# Mutating an antibody Fv against a Lactobacillaceae DNA-packaging protein

The target was a DNA-packaging protein from Lactobacillaceae, possibly a single domain of it.

Target sequence: MTDLLNEEQFATLKNYCKIDQSFDDDVLKQLVDSGSMEIARAIDTDLTPAELIKDSRFFVALMKYVEEDYYYRGTGSEVMRFPLQNTTVVNVINQLRTELGSDEQ

Starting antibody Fv: VH: EVQLVQSGAEVKKPGESLNISCKASGYTFTDRDIAWVRQLPGKGLEWMGIIYFFDNDIRYSPSFQGQVTISADKSISTAYLQWRSLKASDSAVYYCARTRPPRWDLDLWGRGTLVTVSS VL: QSVLTQPPSVSGAPGQRVTISCAGSSSNDILENYVYWYQQLPGTAPKLLIYGNNKRPSGVPDRFSGSKSGTSASLAITGLQAEDEADYYCQSLDVSSDLIMVFGTGTKVTVL

Predicted starting complex, target first:
Amino acid sequence: MTDLLNEEQFATLKNYCKIDQSFDDDVLKQLVDSGSMEIARAIDTDLTPAELIKDSRFFVALMKYVEEDYYYRGTGSEVMRFPLQNTTVVNVINQLRTELGSDEQ
Amino acid sequence: EVQLVQSGAEVKKPGESLNISCKASGYTFTDRDIAWVRQLPGKGLEWMGIIYFFDNDIRYSPSFQGQVTISADKSISTAYLQWRSLKASDSAVYYCARTRPPRWDLDLWGRGTLVTVSS
Amino acid sequence: QSVLTQPPSVSGAPGQRVTISCAGSSSNDILENYVYWYQQLPGTAPKLLIYGNNKRPSGVPDRFSGSKSGTSASLAITGLQAEDEADYYCQSLDVSSDLIMVFGTGTKVTVL
């Protein structure tokens, strides 16, 4: 199985999430896999995360999605989290959906 | 006015080096990635590789891995295709074209650079 | 690895309809991904004609249409005109290893 994020992107994700340890690297990789799939499906059911990961907007949305999943896992919070409803993630999804149907300038 | 301007035609001998260029104007260079496409005389289009500006990654078609070098100078909005040692079989037209996720369409092409390698 | 096969040539009289097929053939079905079409007029660079299987960029006449079904894609040109005489290439992405762009073998359209 090929990791979606290269070493530089994974390090950027950890910095974004304020994680300076490696204990959760396997969990983070699983959250990346599930989160990227969820965001990709919301953009277009015919696209895969591999087709999107070279887009910086998609990467930012993914980092936000993973951050929210990471910090709410096992925290004892009773608030349901819906990362696809996060404003940053929704704005990126809408932007990329629009671009798929628009002519380039 | 949005365009990719490629360097002029080249006549070279086998074994010589070559660097051809593709300069973007009319748009922000790093907003789109640059792909290179070869067309042998009388033949179809062949994808050679791409440079991604988001993470500075460079990917080559398996047929071209180790045969050419793709690079760019962002300060002058220019992508490059380079050979260390040309072969007669490198005689072709070389195109640059831009693309971007999620569409991946090659929506803007340079006019091509004719490279002739003859002994 | 992946190959997109097109007929070498098709022809039609002015006003007729021609179609150009684009078929994937390999262990990885490249045509599960979006298909693009490019027109190359004689002596010129290719030009984007169709993206996302069936969408036309601004400025491309609606007599050009794309479709995709199963492992095959098709470009149709209706109301064939002399200026449509060109080479046409399909293209898709092979995501199975490193997201490779693959061009079809090319089709020459001749207007009779």

Below, H: and L: mark heavy- and light-chain residues, numbered sequentially along each chain, and unprefixed residues belong to the target. The site combined helices and loops, chiefly Asp44 to Phe59 and the C-terminal stretch from Leu96. Initially, CDR-H2 surrounded Lys54, CDR-H3 reached Glu51, Leu96 and Leu100, and the light chain met Asp44, Leu47 and Glu51. All structures and binding outcomes were computational estimates, and none was measured.

## Mutant 1

H:Tyr52Trp, L:Tyr34Lys and L:Tyr51Arg were together expected to help binding. In CDR-L1, the lysine exchanged tyrosine's contacts with Asp44 and Leu47 for a Glu51 salt bridge and a hydrogen bond to the Asp46 backbone. The framework arginine, replacing a marginal contact, paired with Asp103 and bonded to the Leu100 backbone, while H:Trp52 still lay against Lys54. Positive charge plausibly suited these acidic patches. This mutant became the current lead.

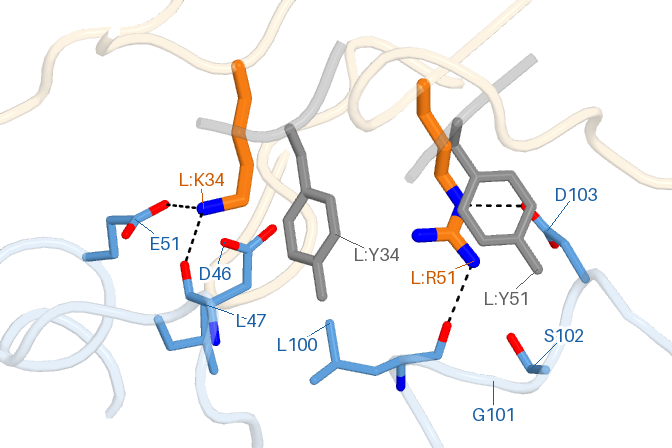
L:Tyr34Lys and L:Tyr51Arg near Asp46, Glu51, Leu100 and Asp103, with old side chains gray, new ones orange and target residues blue. The close-ups each come from a single predicted structure, whose polar contacts are dashed; only those that persist from model to model count as bonds in the text.

## Mutant 2

Combining H:Trp104Ile, L:Ser58Thr and L:Leu93Ile was expected to hurt considerably. Isoleucine, lacking the indole NH, lost the CDR-H3 hydrogen bond to the Glu51 backbone, and the pose moved. L:Ile93 gained packing on Glu51 and L:Thr58 remained peripheral, leaving the tryptophan's loss a likely cause.

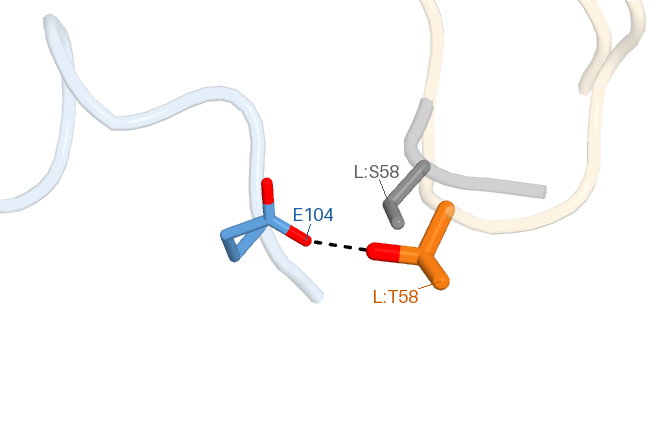
L:Ser58Thr beside Glu104.

## Mutant 3

H:Trp52Tyr, H:Thr99His and L:Asn33Arg were expected to help. Where asparagine had made no stable contact, L:Arg33 formed a Glu51 salt bridge and bonded to the Asp46 backbone, probably another good charge match. The restored tyrosine stayed against Lys54, H:His99 had no lasting partner, and H:Pro101 gained a backbone bond to Arg57. All three mutations entered the current lead.

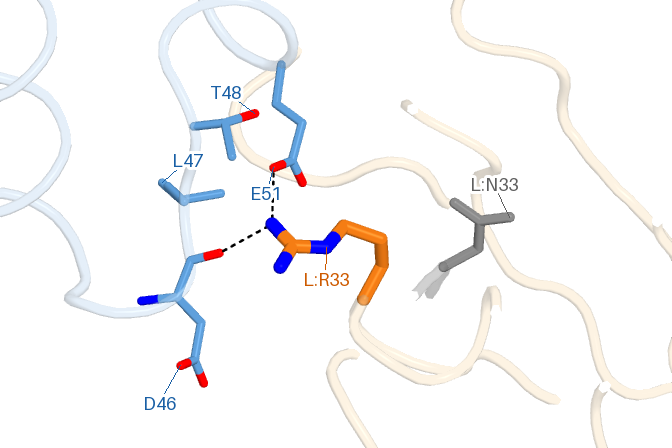
L:Asn33Arg with Asp46, Leu47, Thr48 and Glu51.

## Mutant 4

A large predicted loss followed H:Arg32Ser, H:Tyr52Asn and L:Leu99Ala. Asparagine still touched Lys54 but offered no ring to its aliphatic stem, and alanine in CDR-L3 only grazed Ala50, which leucine had packed against. With H:32 outside the interface, thinner packing was a plausible explanation.

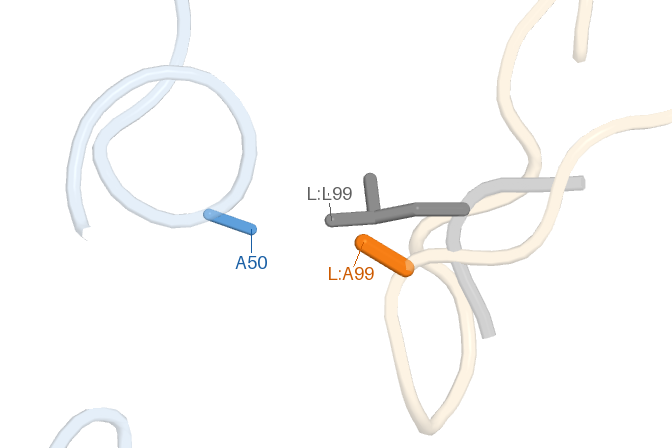
L:Leu99Ala beside Ala50.

## Mutant 5

H:Tyr52Arg, L:Arg51Lys and L:Pro57Arg were expected to hurt severely. No reliable binding arrangement emerged, so new contacts could not be read. Arginine in place of the tyrosine against Lys54 may have introduced repulsion.

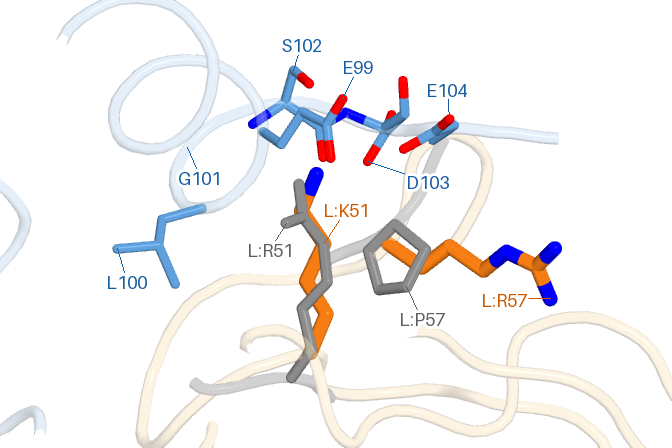
L:Arg51Lys and L:Pro57Arg, superposed on the earlier pose, near Glu99 to Glu104.

## Mutant 6

The mutant carrying H:Arg32Tyr, L:Arg33Asp and L:Leu99Phe was expected to bind much less well. Reversing the charge at L:33 removed its links to Asp46 and Glu51, both acids likely to repel aspartate. L:Phe99 extended from Ala50 to Ile53 and Lys54 in an altered pose, while H:Tyr32 found no partner.

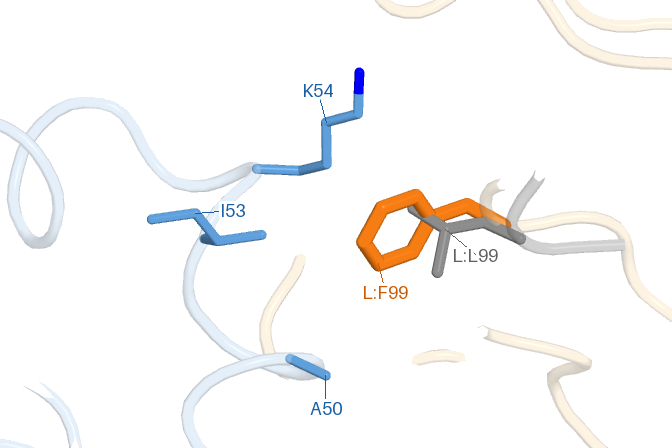
L:Leu99Phe with Ala50, Ile53 and Lys54, the old binder superposed on the new pose.

## Mutant 7

H:Phe54Leu, L:Pro57Phe and L:Leu99Gly were expected to hurt markedly. Leucine retained Lys54 and Ser56 but lost the phenylalanine's contacts with Asp55 and Phe59. Glycine gave up Ala50, and L:Phe57 merely brushed Asp103, so packing had diminished at two separate places.

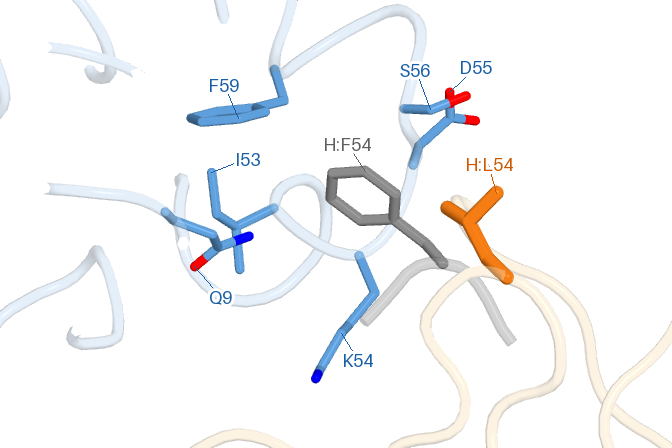
H:Phe54Leu with Lys54, Asp55, Ser56 and Phe59.

## Mutant 8

With H:Phe54Trp, H:Asp55Asn and L:Pro57Glu, predicted binding fell sharply, and the antibody could not be placed with confidence. Neutralizing H:Asp55 removed a salt-bridge partner of Lys54, and tryptophan may have crowded the neighboring surface, but neither explanation could be checked.

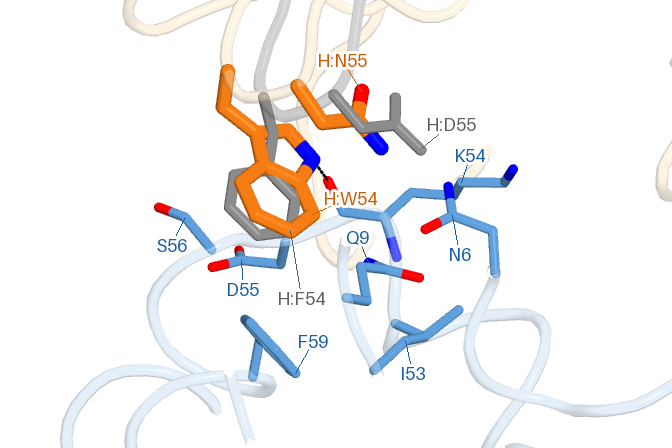
H:Phe54Trp and H:Asp55Asn near Asn6, Lys54 and Phe59.

## Mutant 9

H:Arg32Ala, H:Asp55Tyr and H:Arg103Lys were expected to hurt. Tyrosine added hydrogen bonds to Leu4 and Asn6 and packing on Gln9 and Ile53, but Lys54 lost its salt bridges to both H:55 and H:Asp57. H:Lys103 kept arginine's contacts and reached the Glu104 backbone, while H:Ala32 remained unengaged. The additions apparently did not repay the lost charge pairing.

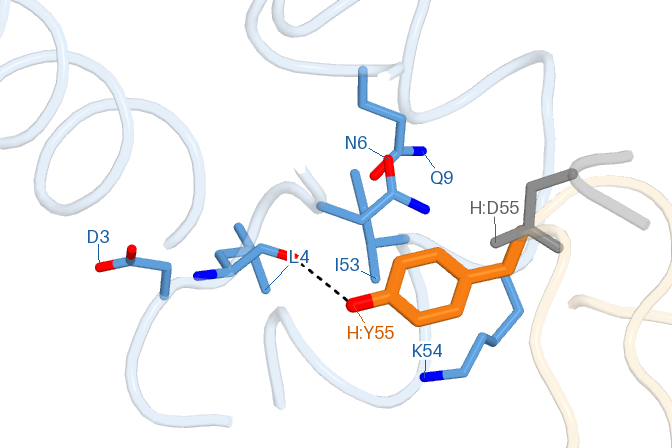
H:Asp55Tyr with Leu4, Asn6, Gln9, Ile53 and Lys54.

## Mutant 10

Together, H:Tyr52Trp, H:Arg103Ile and H:Trp104Tyr were expected to hurt substantially. Both aromatic replacements preserved their contacts, with Lys54 and Glu51 respectively. Isoleucine kept Leu100 but lost the bond to the Glu99 backbone, and CDR-H3 lost its packing and hydrogen bond at Arg57. These changes only partly explained so large a decline.

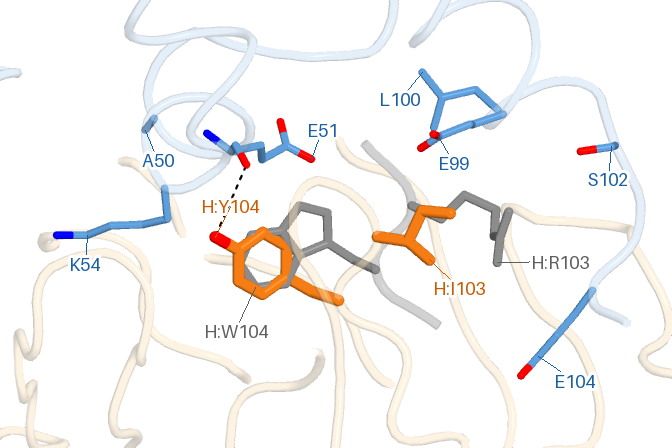
H:Arg103Ile and H:Trp104Tyr with Glu51, Glu99 and Leu100.

## Mutant 11

A steep drop in predicted binding accompanied H:Phe54Ile, L:Arg33Phe and L:Lys55Val. Like leucine earlier, H:Ile54 failed to reach Phe59. L:Phe33 rested on Thr48 and Glu51 but could not reproduce arginine's salt bridge or hydrogen bond, and L:Val55 lost Gly101. Any of these losses could have contributed.

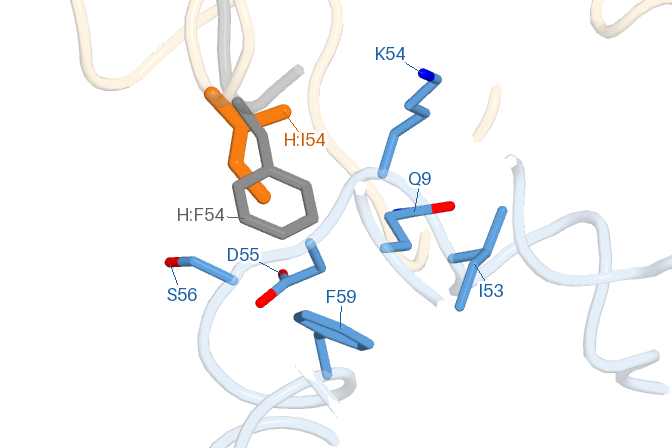
H:Phe54Ile with Lys54, Asp55, Ser56 and Phe59.

## Mutant 12

H:Arg59Ser, H:Arg98Ser and L:Val95Ser were expected to make little difference. H:Ser59 removed a positive charge near Lys54, L:Ser95 lost valine's packing on Glu51, and H:98 had no stable contact either way. The effects may have been small or offsetting, and the current lead was retained.

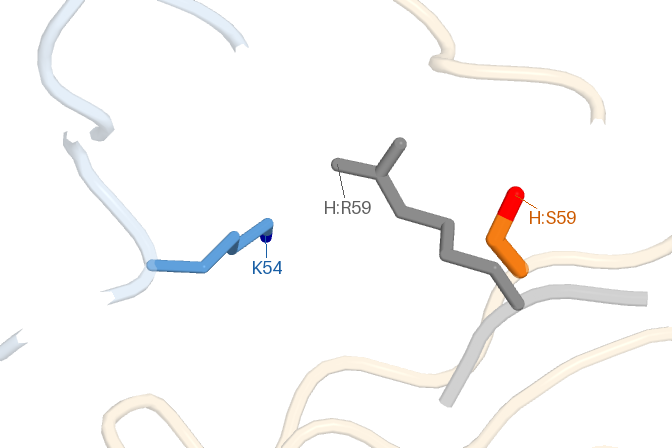
H:Arg59Ser beside Lys54.

## Mutant 13

H:Arg100Glu, H:Trp104His and L:Arg56Lys were expected to hurt greatly. Although glutamate removed a like charge beside Arg57, it formed no salt bridge there and lost arginine's packing on Arg57 and pairing with Glu99. The pose changed, H:His104 bonded to Glu51 itself instead of its backbone, and L:Lys56 stayed unengaged.

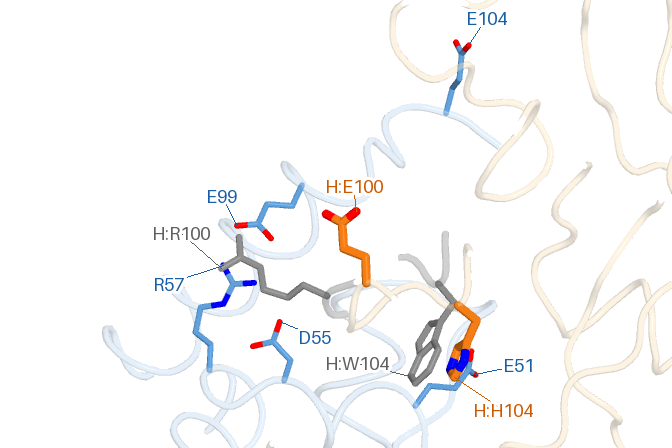
H:Arg100Glu and H:Trp104His with Glu51, Arg57 and Glu99.

## Mutant 14

H:Asp55Ser, H:Pro102Asn and L:Arg33Asn were expected to weaken binding drastically. The modelled complex was too uncertain to interpret. The mutations had removed the side chains forming salt bridges with Lys54 and Glu51, as well as the proline lying against Leu96 and Leu100.

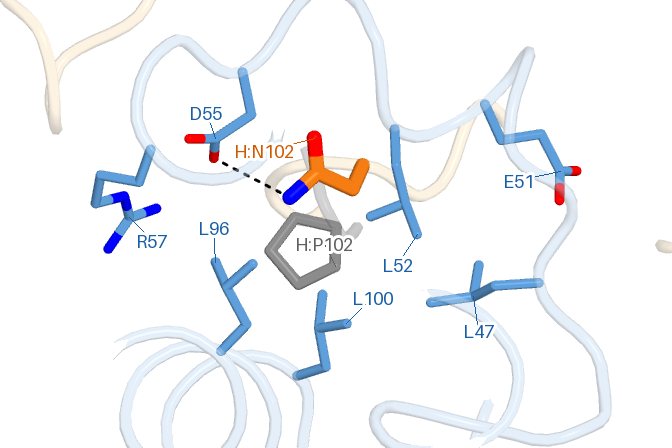
H:Pro102Asn near Asp55, Leu96 and Leu100.

## Mutant 15

Predicted binding was essentially unchanged by H:Arg32Leu, H:Arg98Pro and L:Ser58Tyr. Neither heavy-chain position engaged the target, whereas tyrosine in CDR-L2 added packing along Asp103 to Gln105 and hydrogen bonds involving backbone atoms. This terminal segment may have been too flexible to reward them. The mutations were not kept.

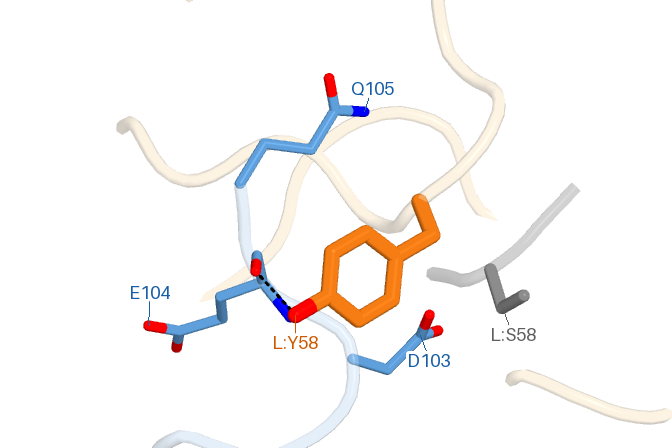
L:Ser58Tyr with Asp103, Glu104 and Gln105.

## Mutant 16

H:Arg32His, L:Arg51Phe and L:Leu99Met were expected to help. L:Arg51 had by then only skimmed Leu100 and Gly101, whereas phenylalanine lay against Gly101 and Asp103. Flexible methionine kept Ala50 and added Glu51, and H:His32 made no stable contact. Closer packing seemingly outweighed the loss of two polar links from CDR-H3 to Glu99. This became the current lead.

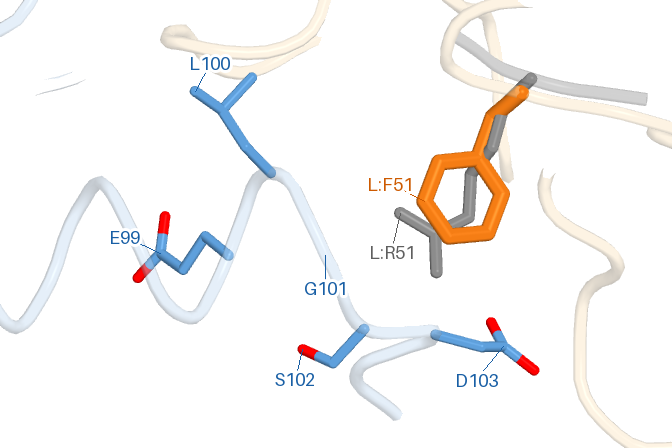
L:Arg51Phe with Leu100, Gly101 and Asp103.

## Mutant 17

H:Phe54Tyr, H:Pro102Asn and L:Phe51Leu were expected to hurt heavily. Tyrosine held Ser56 and Phe59 but lost Lys54 and Asp55. Asparagine gained hydrogen bonds to Asp55 and Glu99 while losing Leu100, and L:Leu51 lost Gly101 and scarcely reached Asp103. The polar gains appeared a poor exchange for this packing.

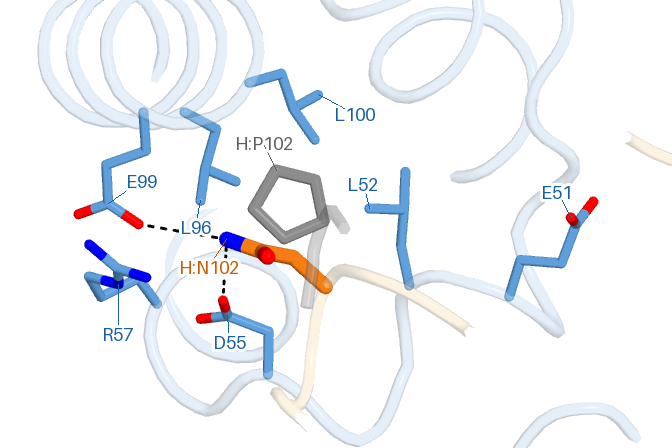
H:Pro102Asn with Asp55, Leu96, Glu99 and Leu100.

## Mutant 18

For H:Tyr52Glu, H:Trp104His and H:Asp107Asn, a much weaker interaction was predicted. Yet glutamate added a Lys54 salt bridge, histidine preserved the Glu51 contacts, and asparagine bonded to Glu104. The contacts explained little, although reduced aromatic surface and lost packing of H:Arg100 on Arg57 may have mattered.

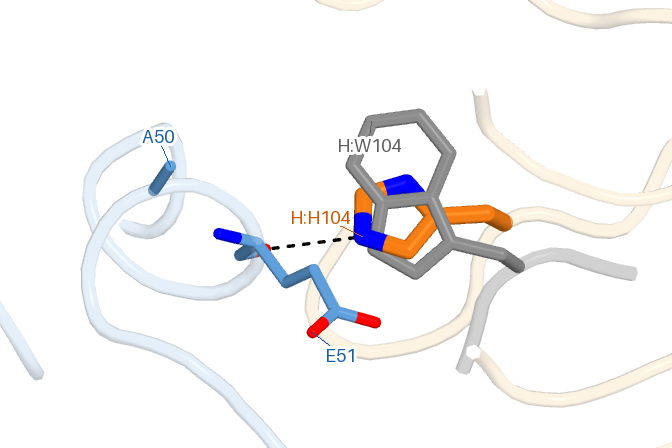
H:Trp104His with Ala50 and Glu51.

## The final design and the target's preferences

Mutant 16 was the best design, with a confidently modelled interface and far better predicted binding than the start. It carried H:Arg32His, H:Thr99His, L:Asn33Arg, L:Tyr34Lys, L:Tyr51Phe and L:Leu99Met.

Final sequence: VH: EVQLVQSGAEVKKPGESLNISCKASGYTFTDHDIAWVRQLPGKGLEWMGIIYFFDNDIRYSPSFQGQVTISADKSISTAYLQWRSLKASDSAVYYCARHRPPRWDLDLWGRGTLVTVSS VL: QSVLTQPPSVSGAPGQRVTISCAGSSSNDILERKVYWYQQLPGTAPKLLIFGNNKRPSGVPDRFSGSKSGTSASLAITGLQAEDEADYYCQSLDVSSDMIMVFGTGTKVTVL

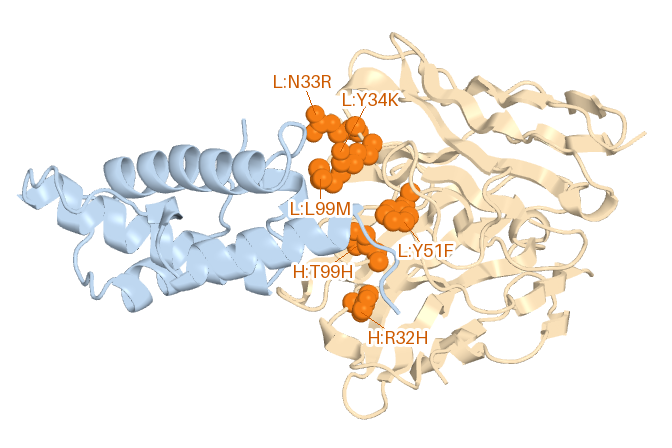
The final complex, with the target pale blue, the binder pale orange and side chains differing from the start as orange spheres.

Because mutations came in threes, individual contributions remained inferences. The predictions favored basic side chains facing the target's acidic patch, with L:Arg33 finally pairing with Glu51 and L:Lys34 with Asp44. Around Lys54 they favored the acids H:Asp55 and H:Asp57, an aromatic ring at H:52, and phenylalanine at H:54 reaching across to Phe59.

In CDR-H3 they favored H:Arg100 and H:Pro101 against Arg57, H:Pro102 on Leu96 and Leu100, and H:Trp104 bonded to the Glu51 backbone. Phenylalanine at L:51 suited Gly101 and Asp103, while leucine or methionine at L:99 suited Ala50.

The changes to avoid were replacing H:Phe54, H:Asp55, H:Pro102 or H:Trp104, removing the charge from L:Arg33, placing a non-aromatic residue at H:52 and shrinking L:99, all of which occurred only in mutants expected to hurt. Extra hydrogen bonds or salt bridges brought no predicted gain when these anchoring residues were sacrificed.